# Variants of a helical minibinder against a DUF5073 protein

## The starting interface

The starting design is a 67-residue minibinder that lays two helices against a DUF5073 domain-containing protein from Mycobacteriales. The target sequence used here may represent a single domain of that protein.

Target sequence: MTNYDPERASRAIGAALAGPGGVGQVITVFCGVPGVILTPARRGLFRSAPQRVQIGDWRYELTADGRLSAGHIVNGIVLAEEVLAAGIVGPHIARALGQLVGQYGPTIIPNIDAAVEVLEAAPRY

Starting design: SREELEEELRNNQFGLRLLERKLSEVEREYARAGGGGEAEELKRKIATLEILIAQAQRRIREIRARL

Structures and outcomes alike are computed, with each effect judged from a predicted interface and nothing measured in the lab.

On binder helix 1, F14, L18 and L19 form a nonpolar face against target V118, A121, A122 and P123, where a target helix runs into a loop. Binder K22, from helix 1, and K45, from helix 2, both make salt bridges with target E117. Along helix 2, binder E41 and R44 lie against target P110, and R44 also hydrogen bonds with target T107 and N111. Binder T48 sits between target N111 and the loop residue G32, while binder I51 and L52 cover the target stretch from V29 to G32.

Each trial mutates the parent, meaning the best design so far, and is compared with it.

## Positions facing target E117 and N111

Trial 1 makes the mutation K22R, which is predicted to be neutral. Arginine keeps the salt bridge to target E117 and the contact with V118, which suggests that either positive side chain can serve here. The binder shifts, bringing its E8 into a hydrogen bond with target Q51 and its N11 against target G24, while binder E41 and R44 lose packing around target T107 and P110. The starting design remains the parent.

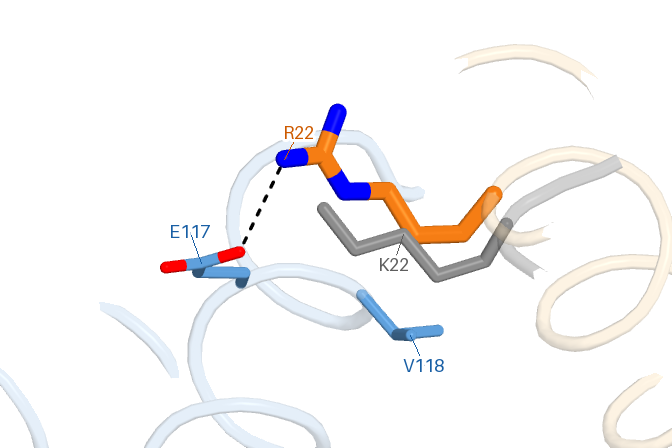
Binder mutation K22R beside target E117 and V118, with the old side chain in gray, the new one in orange and target residues in blue. Only one of the repeated predictions is pictured each time, with dashes for its possible hydrogen bonds; the text goes by what most predictions agree on, which may be fewer bonds.

In trial 2, K45M, the modelled interaction gets weaker. The parent's lysine runs along target P110 and A114 and ends in a salt bridge with E117. Methionine is similarly long and flexible but uncharged, so loss of the ion pair is a plausible cause. The variant cannot be placed reliably on the target, and K45 stays.

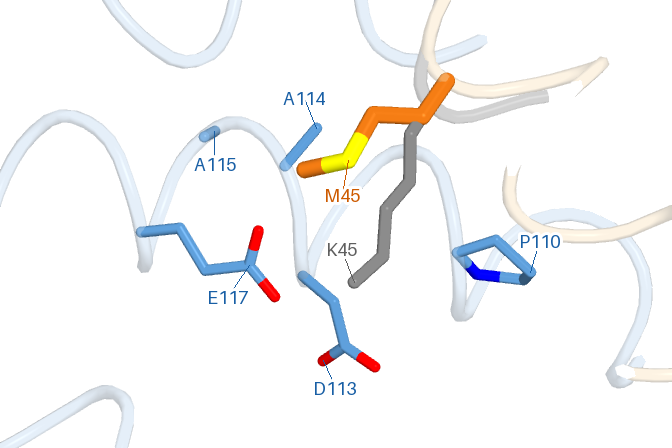
K45M laid onto the parent's pose, with target P110, D113, A114 and E117.

Trial 3 introduces T48W on helix 2 and is computed to be unfavorable. The threonine hydrogen bonds to the backbone of target G32 and to N111, and also touches A114. No dependable pose emerges for the variant. Tryptophan lacks the hydroxyl and is probably too large for this space, and the mutation is dropped.

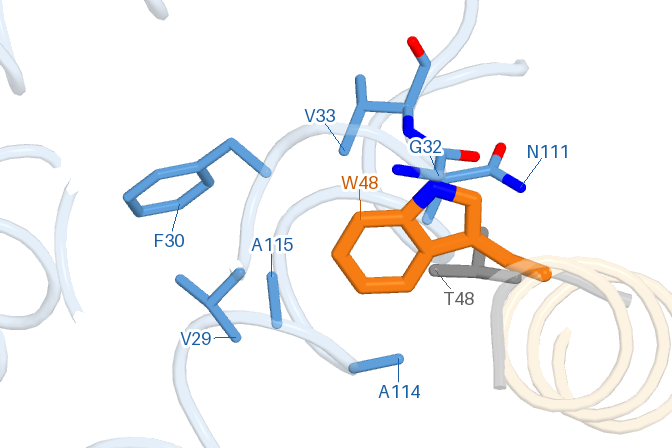
T48W laid onto the parent's pose, among target V29, G32, V33, N111 and A114.

T48F, in trial 4, is predicted to be deleterious as well, and the binder's placement is again uncertain. A phenyl ring offers nonpolar surface but cannot reproduce threonine's hydrogen bonds to target G32 and N111. Aromatic bulk appears to be a poor exchange for that polar link, and the parent is unchanged.

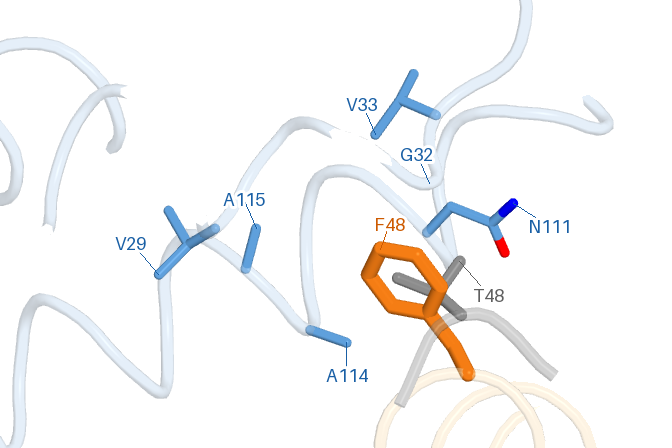
T48F with target V29, G32, V33, N111 and A114.

## The face of helix 1 and the contact at target G32

With G15L in trial 5, the modelled interaction gets much stronger. Glycine at this helix 1 position has no steady contact with the target, whereas leucine just reaches target Q25 and V118. Such light contact seems too little to explain the whole effect. Leucine also favors a helix far more than glycine does, so it may steady the segment that carries binder F14, L18 and L19. The G15L variant becomes the parent.

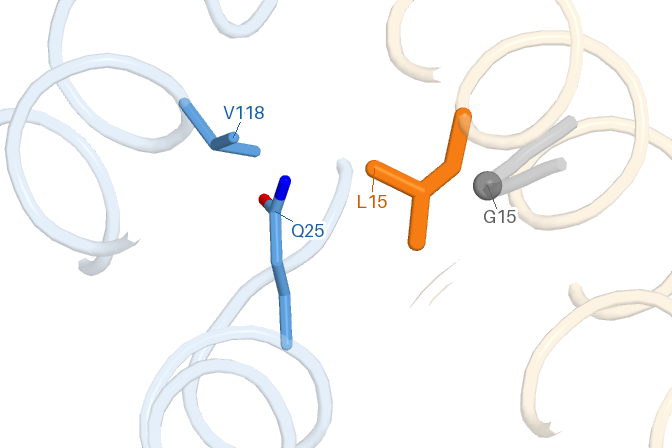
G15L with target Q25 and V118.

Trial 6 tests L18M, one turn along the same helix, and the change is computed to be strongly unfavorable. The parent's leucine rests against target A121, while the methionine variant has no well-defined position on the target. Both side chains are hydrophobic, so the difference may lie in shape, with branched leucine fitting the small alanine better than a flexible, unbranched chain. L18 is retained.

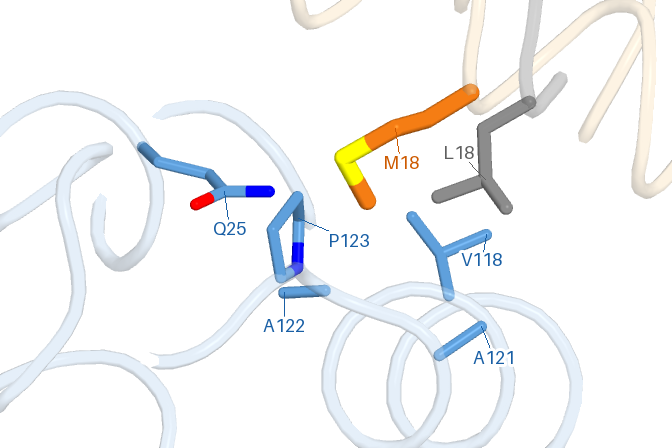
L18M with target Q25, V118, A121, A122 and P123.

In trial 7, I51L on helix 2 is predicted to be highly deleterious. Isoleucine and leucine both lie against target G32, so the contacts do not explain the result. Because glycine leaves the target backbone exposed, the fit may be sensitive to where the binder's side chain branches. The parent keeps I51.

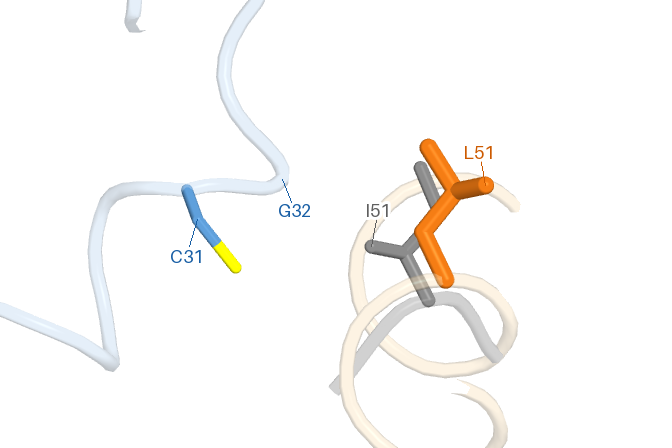
I51L beside target C31 and G32.

Trial 8 makes T48N, and the modelled interaction gets much weaker. The parent's threonine links target G32 and N111, but the variant gives no trustworthy pose for comparison. Asparagine can also form hydrogen bonds, although its amide reaches farther than threonine's hydroxyl and has a different geometry. Polarity alone therefore seems insufficient here, and the mutation is set aside.

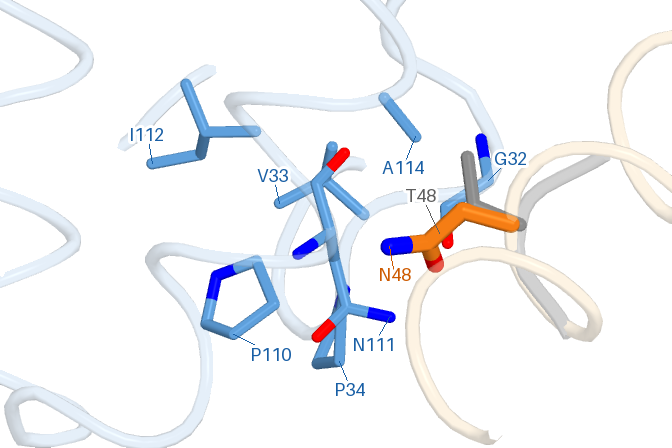
T48N laid onto the parent's pose, with target G32, V33, P110, N111 and A114.

## Positions in and beyond the central contact

E29K, the mutation in trial 9, is computed to be strongly favorable. Neither glutamate nor lysine at this position on binder helix 1 makes steady contact with the target, so direct contacts offer no explanation. The charge reversal could ease repulsion within the glutamate-rich binder, or suit a target with a net negative charge, but both ideas are conjecture. E29K is carried forward alongside G15L.

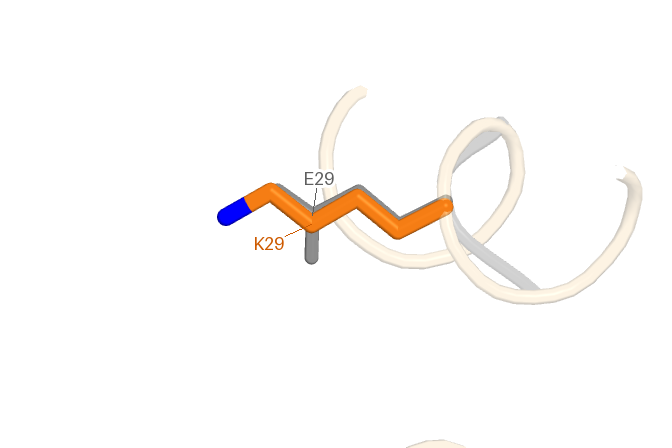
E29K on the binder, with no target residue close enough to be drawn.

Trial 10 changes the new parent by L15I, which is predicted to be strongly deleterious. Isoleucine touches target Q25 just as leucine does, but binder L18 loses its contact with target A122, and binder L52 loses target G32. Isoleucine branches next to the backbone and is less suited to a helix, which may alter how the binder seats. Leucine stays at position 15.

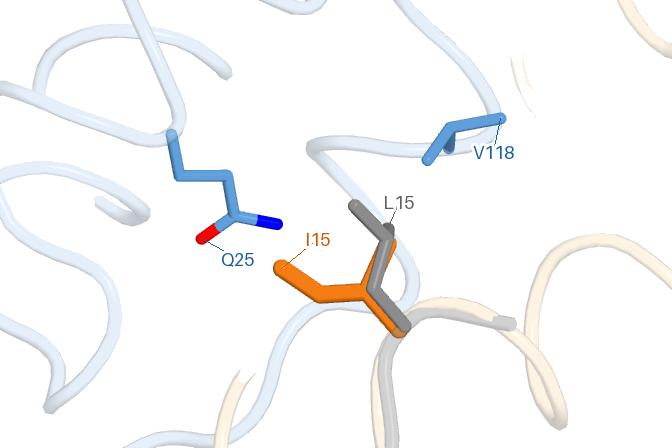
L15I with target Q25 and V118.

In trial 11, K45W makes the modelled interaction much weaker. The variant's pose is unresolved, but tryptophan cannot replace the lysine's salt bridge to target E117, and its ring may crowd P110 and A114. Methionine and tryptophan differ greatly in shape and both lack a charge, which points to the ion pair as the likely requirement. The parent keeps its lysine.

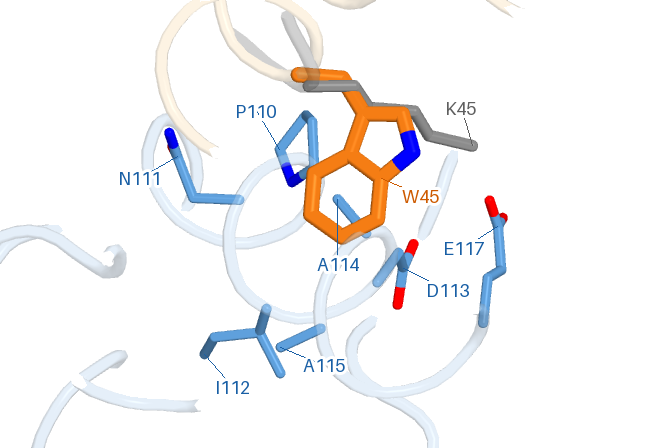
K45W laid onto the parent's pose, with target P110, N111, D113, A114 and E117.

Trial 12 tests T48I, and the result is computed to be highly unfavorable. Isoleucine shares threonine's branching but has an ethyl group in place of the hydroxyl, and the variant finds no reliable placement. Taken with the aromatic and asparagine variants, this suggests that the site between target G32 and N111 calls for both small size and a well-positioned hydroxyl. T48 is kept.

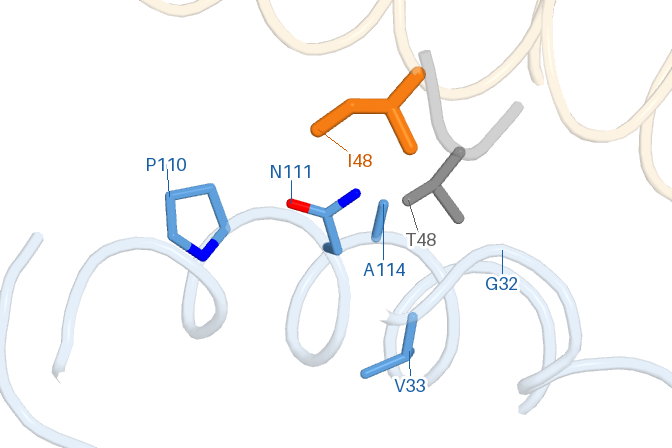
T48I with target G32, V33, P110, N111 and A114.

## The surface around target T28 and the neighboring loops

In trial 13, L52A on helix 2 is predicted to be beneficial. The parent's leucine contacts target V29 and G32, whereas alanine meets target T28. Elsewhere, binder N11 gains contact with target G21, binder L15 with target T28, and binder K22 with target V118. In exchange, binder R44 and T48 lose their contacts with target P110 and A114, respectively. The smaller side chain seems to let helix 1 settle more fully against the target. L52A joins G15L and E29K in the parent.

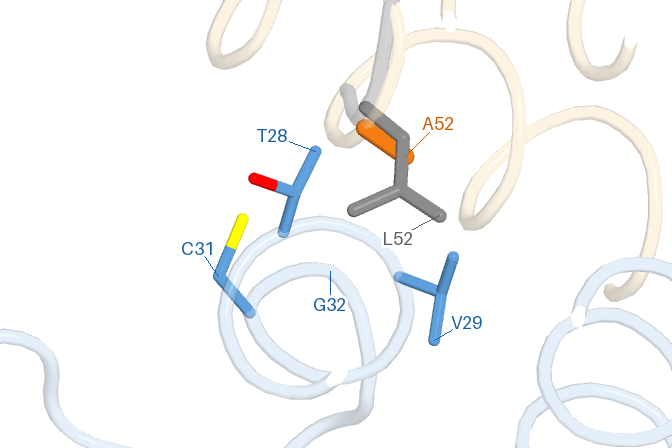
L52A with target T28, V29, C31 and G32.

Trial 14 introduces N11M on helix 1 and leaves the modelled interaction essentially unchanged. The asparagine hydrogen bonds to the backbone of target P20 and touches G21. Methionine gives up that bond but lies against both loop residues, so added packing may offset the polar loss. The mutation is not carried forward.

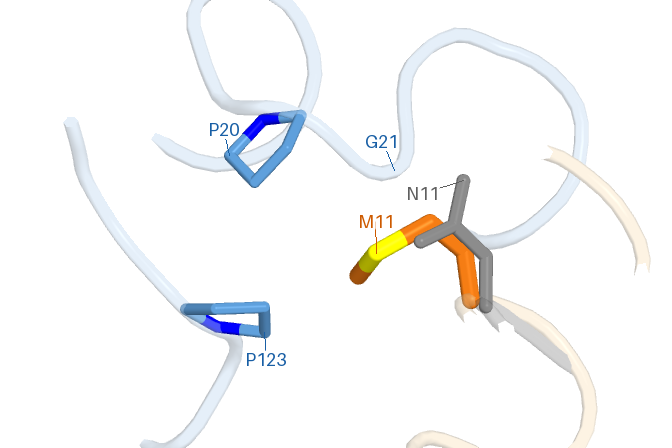
N11M with target P20, G21 and P123.

L15A, in trial 15, is computed to be unfavorable. Leucine in this parent contacts target Q25 and T28, while alanine has no steady partner. Binder N11, L18 and A52 also lose their respective contacts with target G21, A121 and T28, although binder R44 regains target P110. Since alanine is an excellent helix former, leucine's value probably includes its reach and shape as well as any support for the helix. L15 remains.

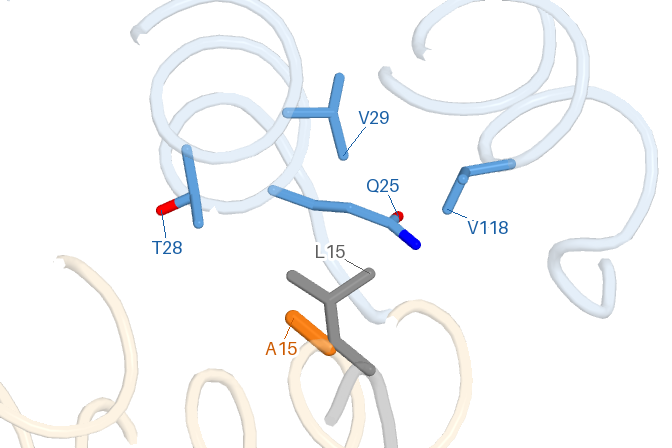
L15A with target Q25, T28, V29 and V118.

Trial 16 makes Q55L on helix 2, with a predicted effect that is neutral. Glutamine spans target T28, C31 and the strand residue L38. Leucine touches only C31, and binder I51 loses its own contact with that cysteine. These losses appear either to matter little or to be balanced by leucine's greater hydrophobicity. The parent keeps Q55.

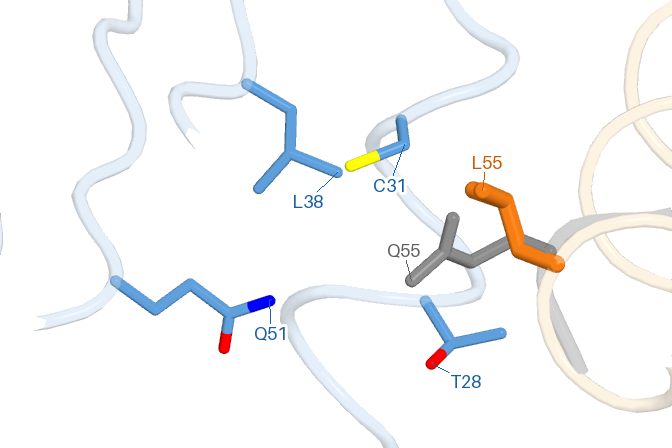
Q55L with target T28, C31, L38 and Q51.

With F14Y in trial 17, the modelled interaction stays about the same. Either ring rests against target P123, and binder R44 picks up a contact with target P110 in the variant. Aromatic rings commonly pair well with proline, and the added hydroxyl seems to make little difference. F14 is retained.

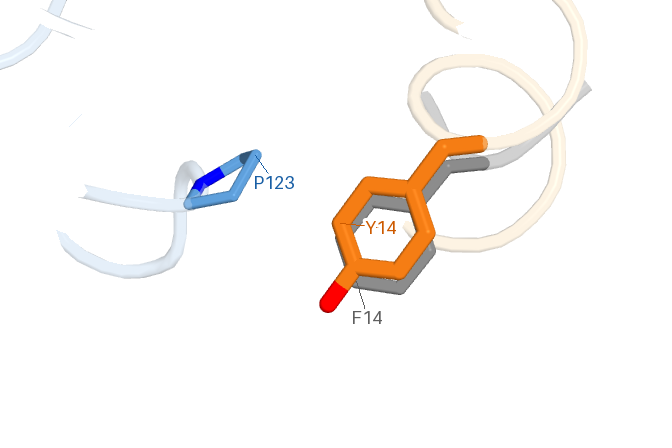
F14Y beside target P123.

## The interface as a whole

The best design overall carries G15L, E29K and L52A. Its interface is predicted with confidence, and its modelled interaction is much stronger than that of the starting design.

Final design: SREELEEELRNNQFLLRLLERKLSEVERKYARAGGGGEAEELKRKIATLEIAIAQAQRRIREIRARL

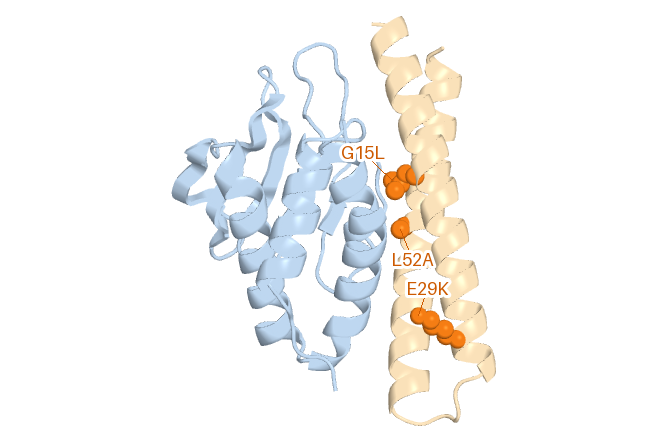
The whole final complex, with the target in pale blue, the binder in pale orange and the side chains that differ from the start as orange spheres.

On binder helix 2, the predictions favor threonine at position 48, hydrogen bonded between target G32 and N111, and a positive lysine at 45, paired with target E117. They also prefer isoleucine at 51, against target C31 and G32, and a small alanine at 52, beside target T28. On helix 1, they favor leucine at 15, against target Q25 and T28, and leucine at 18, against target A121 and A122. Away from the contact surface, lysine is preferred to glutamate at binder position 29.

Other binder positions allow some choice, with similar computed results for asparagine or methionine at 11, phenylalanine or tyrosine at 14, lysine or arginine at 22, and glutamine or leucine at 55. Binder L19, E41, R44 and L49 also contact the target, but their preferences are untested.

The predictions argue against aromatic, amide or purely aliphatic replacements for binder T48, uncharged replacements for K45, glycine or alanine at 15, and the bulk of leucine at 52. They also disfavor the seemingly conservative swaps L15I, L18M and I51L, so at these positions the target appears to want a particular side-chain shape as well as a hydrophobic surface.